Target, a bacterial pectate lyase C: MKKIVSILFMFGLVMGFSQFQPSTVFAADKVVHETIIVPKNTTYDGKGQRFVAGKELGDGSQSENQDPVFRVEDGATLKNVVLGAPAADGVHTYGNVNIQNVKWEDVGEDALTVKKEGKVTIDGGSAQKASDKIFQINKASTFTVKNFTADNGGKFIRQLGGSTFHVDVIIDKCTITNMKEAIFRTDSKTSTVRMTNTRYSNVGQKWIGVQHIYENNNTQF

Starting design, an 89-residue minibinder: MIEELFLEALELLLEFNIFISFEFPFEEDGKEAYVLKFINPEGRAYLVVYVYSKSKKEKVQFYILLQDEDGSYYYVDLEELRERMRAAR

The site centred on the target's strands and loops from Lys30 to Lys47, with Arg71, Glu73 and Tyr94 alongside. It offered nonpolar surface at Ile36, Ile37, Pro39 and Tyr44, backbone groups available for hydrogen bonding, and several charged side chains.

All structures and effects on binding here were computed, not measured, and reflect how a structure prediction model judged the interface. Each mutant was made from the running best and compared with it, and only improvements were kept.

## Mutant 1: Y73S

On this prediction, Y73S would make binding weaker. Tyr73, in the binder's fifth strand, had rested against target Thr42 while its backbone hydrogen-bonded to that of target Thr43 and Asp45. With serine, the binder could not be placed reliably. Serine has the same backbone groups, so the ring's packing or tyrosine's preference for strands probably supported the pairing.

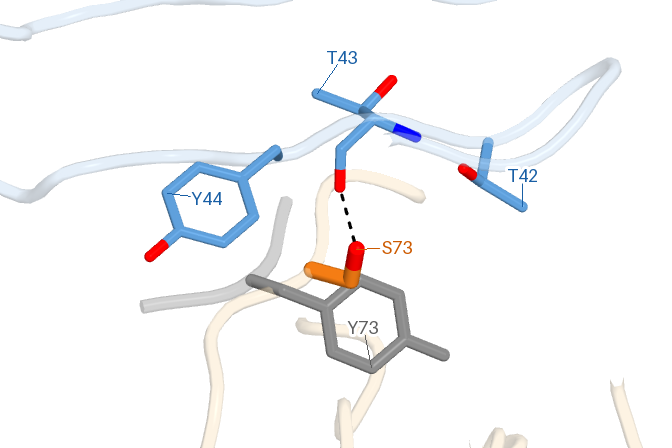
Y73S is shown with the old side chain in gray, the new one in orange, and target Thr42, Thr43 and Tyr44 in blue. These views use one predicted model apiece and draw its polar contacts as dashes; the text counts only contacts that most of the models share.

## Mutant 2: E3A

The computed outcome of E3A for target engagement was essentially no change. Glu3, in the binder's first helix, had only grazed target Gly16, and alanine made no lasting contact. The pose shifted, adding salt bridges from binder Glu28 and Lys56 to target Lys116 and Asp67, respectively, without net benefit.

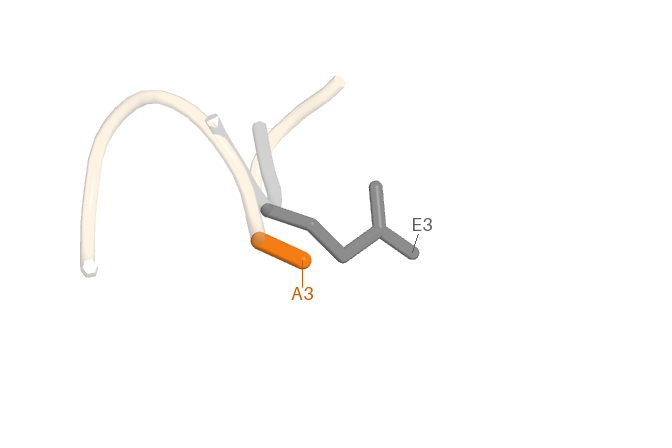
E3A is shown with the old binder laid onto the new pose and no target residue close enough to draw.

## Mutant 3: D77M

According to the prediction, the D77M variant bound worse than the running best. Binder Asp77, in a loop, had lain against target Phe20 and Pro22. Methionine might seem suited to such nonpolar neighbours, but no dependable binding arrangement emerged. The loop may have needed a short, polar side chain.

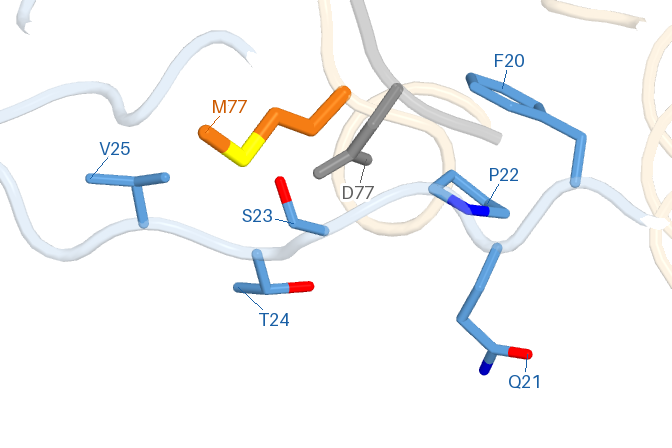
D77M is shown beside the target stretch from Phe20 to Val25.

## Mutant 4: I2V

Following I2V, the binder was expected to bind about as strongly as before. Shortening this first-helix residue removed marginal contact with target Phe17 and Ser18. In the shifted pose, binder Lys31 met target Glu34 and binder Tyr75 met target Tyr44, to little overall effect.

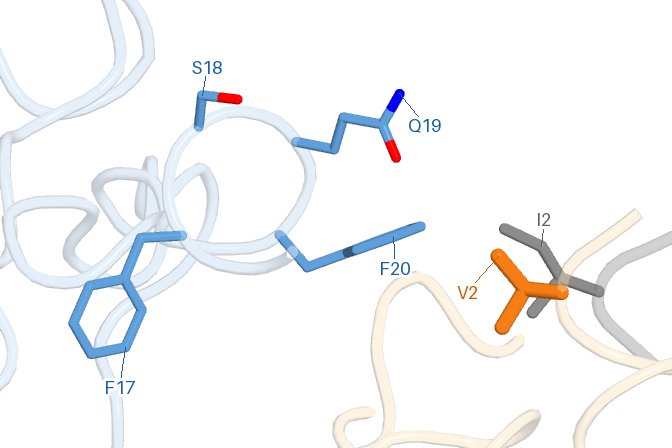
I2V is shown with target Phe17, Ser18, Gln19 and Phe20.

## Mutant 5: F22E

F22E was predicted to strengthen binding and was carried forward. Neither residue at this position in the binder's first strand held a consistent contact with the target, so direct contacts did not explain the gain. The binder took a different pose, perhaps because replacing an aromatic ring with a charge disfavored the earlier one.

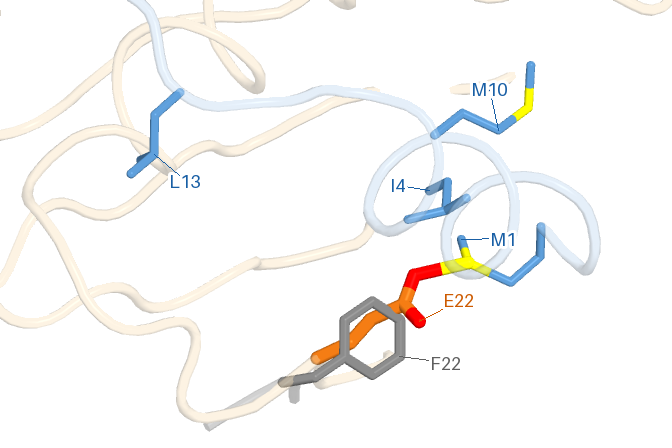
F22E is shown with target Met1, Ile4, Met10 and Leu13.

## Mutant 6: V35M

For V35M, the modelled outcome was a loss of engagement. Valine and methionine, in the binder's second strand, both touched target Pro39, but the pose moved. The longer, more flexible chain found no new partner and probably fitted the proline less neatly than compact valine.

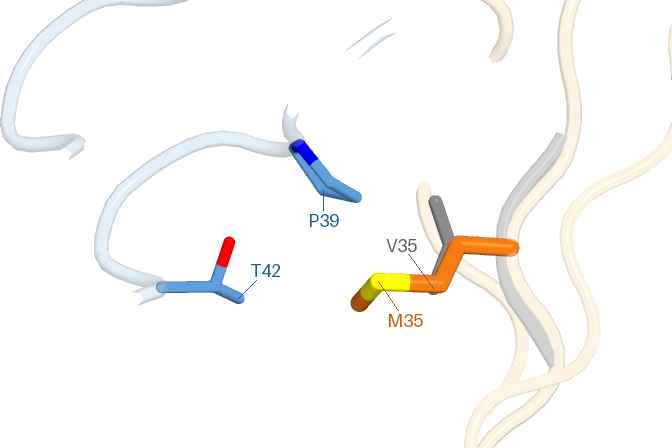
V35M is shown with target Pro39 and Thr42, the old binder overlaid on the new pose.

## Mutant 7: L47R

The L47R variant was predicted to bind less well than the running best. Leu47, in the binder's third strand, had just brushed target Thr42, and arginine hydrogen-bonded to it. However, the pose shifted, separating binder Tyr63 from target Ile36 and binder Tyr75 from target Lys30. That lost packing apparently outweighed the new bond.

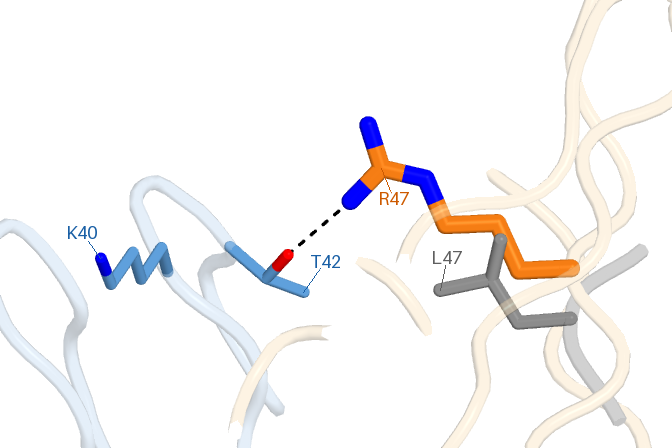
L47R is shown with target Lys40 and Thr42.

## Mutant 8: F26Q

After F26Q, computed binding was weaker. Phe26, in the binder's first strand, had spread across target Ile37, Arg71 and Glu73, whereas glutamine reached only target Lys40 in a shifted pose. A flat ring can cover both an aliphatic residue and the carbon stems of charged ones, which glutamine presumably could not match.

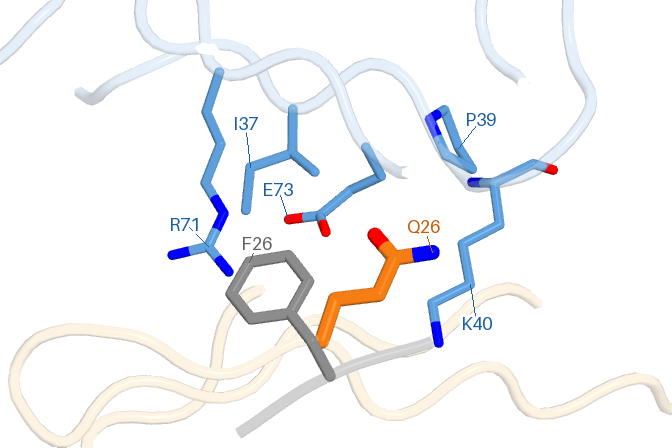
F26Q is shown with target Ile37, Lys40, Arg71 and Glu73, the old binder laid onto the new pose.

## Mutant 9: P25L

By this calculation, P25L would strengthen binding, and it joined the running best. Pro25, in the binder's first strand, had scarcely reached target Lys40. Leucine settled against target Pro39, which binder Val35 left as the pose moved, and binder Gln61 gained a hydrogen bond to the backbone of target Thr35. Nonpolar packing may have helped, as may restoring the backbone NH that proline lacks.

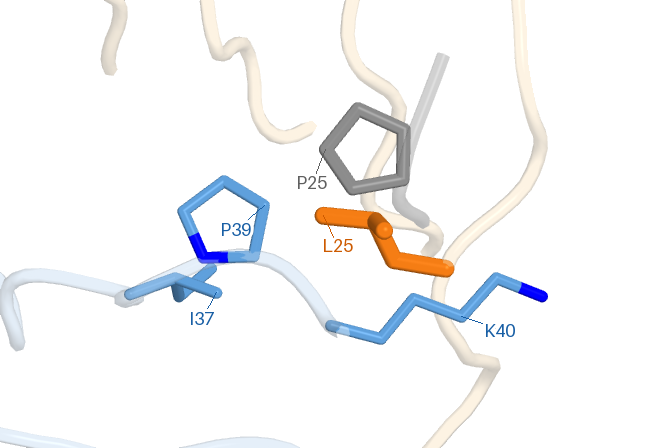
P25L is shown with target Ile37, Pro39 and Lys40.

## Mutant 10: S72Y

The predicted result of S72Y was a large loss of engagement. Ser72, in the binder's fifth strand, had sat against target Thr43, and tyrosine kept that contact while adding target Lys79. Binder Asp68 also replaced binder Asp70 as the like charge near target Asp45. These changes did not readily explain so large a drop, though bulk beside the paired backbones may have been hard to accommodate.

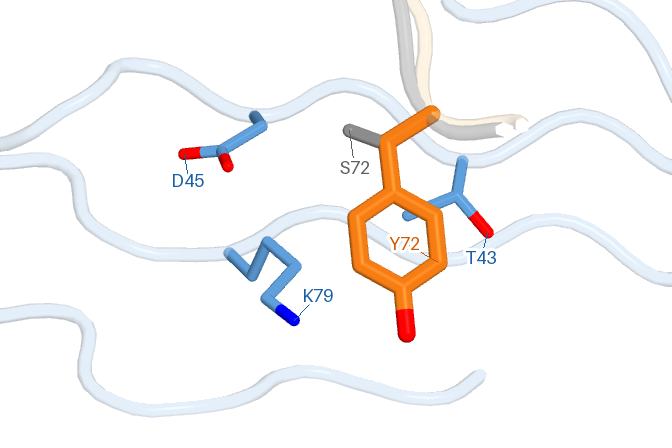
S72Y is shown with target Thr43, Asp45 and Lys79.

## Mutant 11: Y63T

In the prediction, the Y63T variant bound far better than the running best, and so replaced it. Tyr63, in the binder's fourth strand, had pressed against target Ile36 and Ile37 and hydrogen-bonded to the latter's backbone. Threonine only skimmed target Glu34 through Ile37.

As the pose adjusted, binder Leu25, Glu28 and Val35 gained packing against target Lys40, Tyr94 and Pro39, respectively, while binder Lys31 lost a salt bridge to target Glu34. The smaller, strand-favoring residue plausibly let the rest of the sheet seat better.

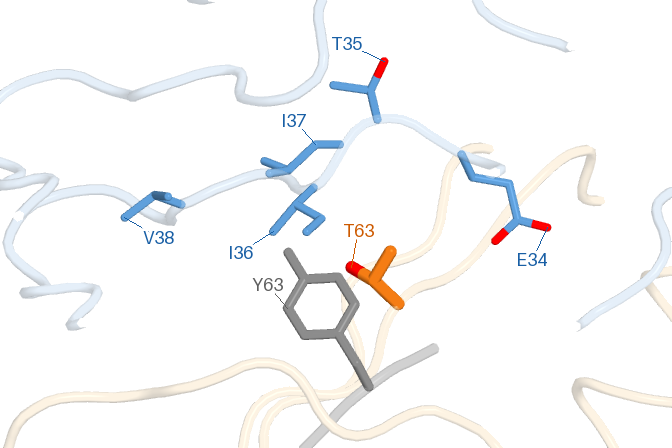
Y63T is shown beside the target stretch from Glu34 to Val38.

## Mutant 12: E4A

Following E4A, modelled binding was about as strong as before. The pose moved, but neither side chain at this position in the binder's first helix stayed in touch with the target, consistent with the charge mattering little.

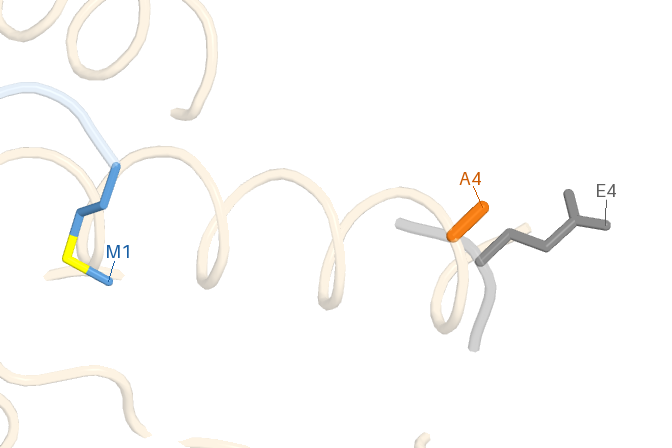
E4A is shown with target Met1.

## Mutant 13: L25F

On this prediction, L25F would make binding much weaker. Phenylalanine kept leucine's packing partners, target Pro39, Lys40 and Glu73, but its backbone no longer hydrogen-bonded to Lys40. In the shifted pose, binder Thr63 gained contact with target Ile36, but binder Phe26 left target Ile37, and binder Glu28 lost its hydrogen bond and packing with target Tyr94. The rigid ring probably displaced the binder's first strand.

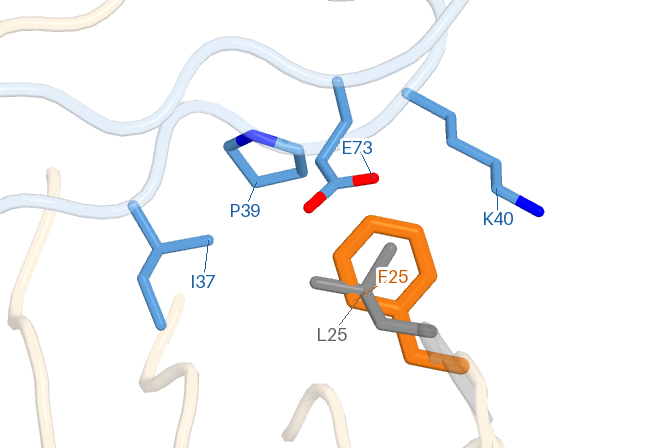
L25F is shown with target Ile37, Pro39, Lys40 and Glu73.

## Mutant 14: L47W

The computed outcome of L47W was a steep loss of engagement. Binder Leu47 had by now only grazed target Pro39, while tryptophan lay against both it and target Thr42. The binder shifted and lost the packing that Leu25, Glu28 and Val35 had gained with Y63T. Together with L47R, this suggested that larger residues here made their own contacts at the expense of others.

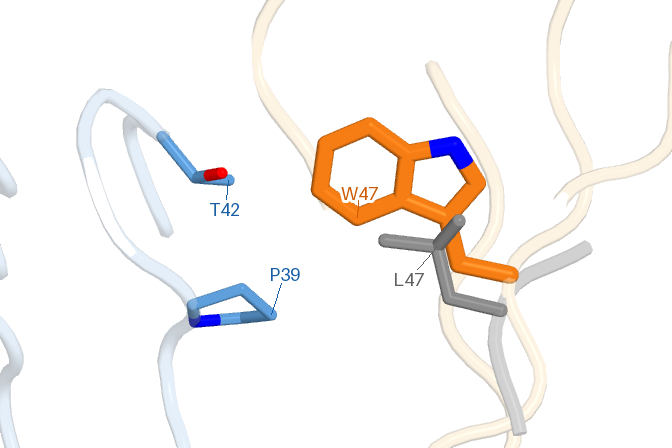
L47W is shown with target Pro39 and Thr42.

## Mutant 15: L65F

The L65F variant was expected to bind much like the running best. This residue in the binder's fourth strand stayed on target Tyr44 and exchanged target Pro39 for Ile36. As the pose moved, binder Tyr75 gained a hydrogen bond to target Lys30, but binder Glu28 and Val35 lost hold of target Tyr94 and Pro39, respectively. Gains and losses seemed to cancel, and leucine stayed.

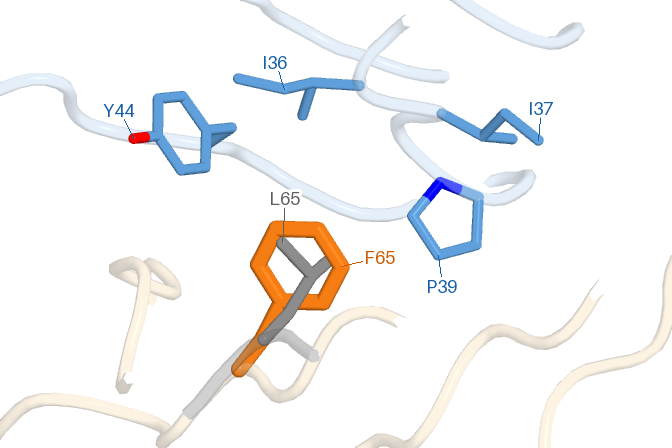
L65F is shown with target Ile36, Ile37, Pro39 and Tyr44.

## Mutant 16: Y74R

With Y74R, the binder was predicted to bind more strongly, and the substitution was kept. Both residues, in the binder's fifth strand, made only glancing contact with target Tyr44 and Asp45, so the benefit was probably indirect. In the adjusted pose, binder Thr63 hydrogen-bonded to the backbone of target Thr35 and nestled against target Ile36, although binder Phe26 left target Ile37 and binder Gln61 left target Glu34.

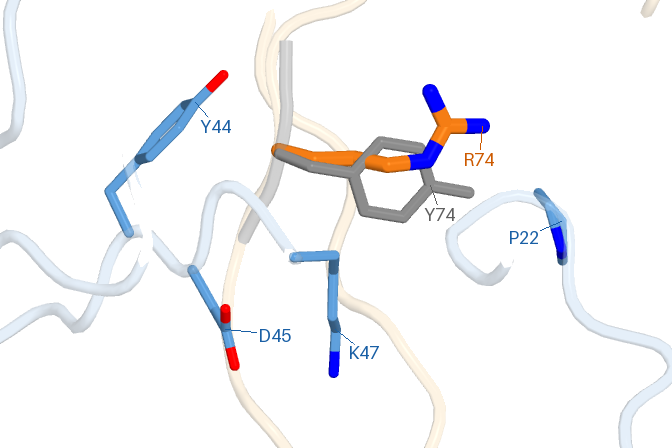
Y74R is shown with target Pro22, Tyr44, Asp45 and Lys47.

## What the predictions favor

The best design carried F22E, P25L, Y63T and Y74R. Its interface was modelled with confidence, and its predicted binding was far better than the starting design's.

Final sequence: MIEELFLEALELLLEFNIFISEEFLFEEDGKEAYVLKFINPEGRAYLVVYVYSKSKKEKVQFTILLQDEDGSYRYVDLEELRERMRAAR

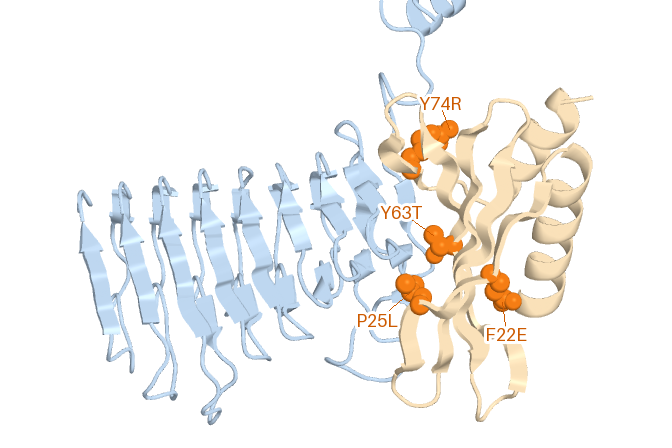
The final complex is shown with the target in pale blue, the binder in pale orange, and side chains that differ from the start as orange spheres.

The predictions favored a binder sheet that paired its backbone with target Thr43 and Asp45 through an aromatic Tyr73, beside a small Ser72. Medium or small aliphatic binder residues (Leu25, Val35, Val49 and Leu65) surrounded target Pro39, with phenylalanine tolerated at 65. Binder Phe26 covered target Arg71 and Glu73, acidic binder Glu28 engaged target Arg71 and Tyr94, and binder Tyr75 lay across target Lys30, Ile36 and Tyr44.

Short polar side chains suited binder position 63, where threonine bonded to the target backbone, and 77, where aspartate ended in a salt bridge with target Lys30. Binder Glu22 and Arg74 were favored without firm contacts of their own, while trimming positions 2 to 4 made little difference. The predictions argued against proline at 25, removing the rings at 26 or 73, methionine at 77, and added bulk at 25, 35, 47 or 72, even where the larger side chain touched more of the target.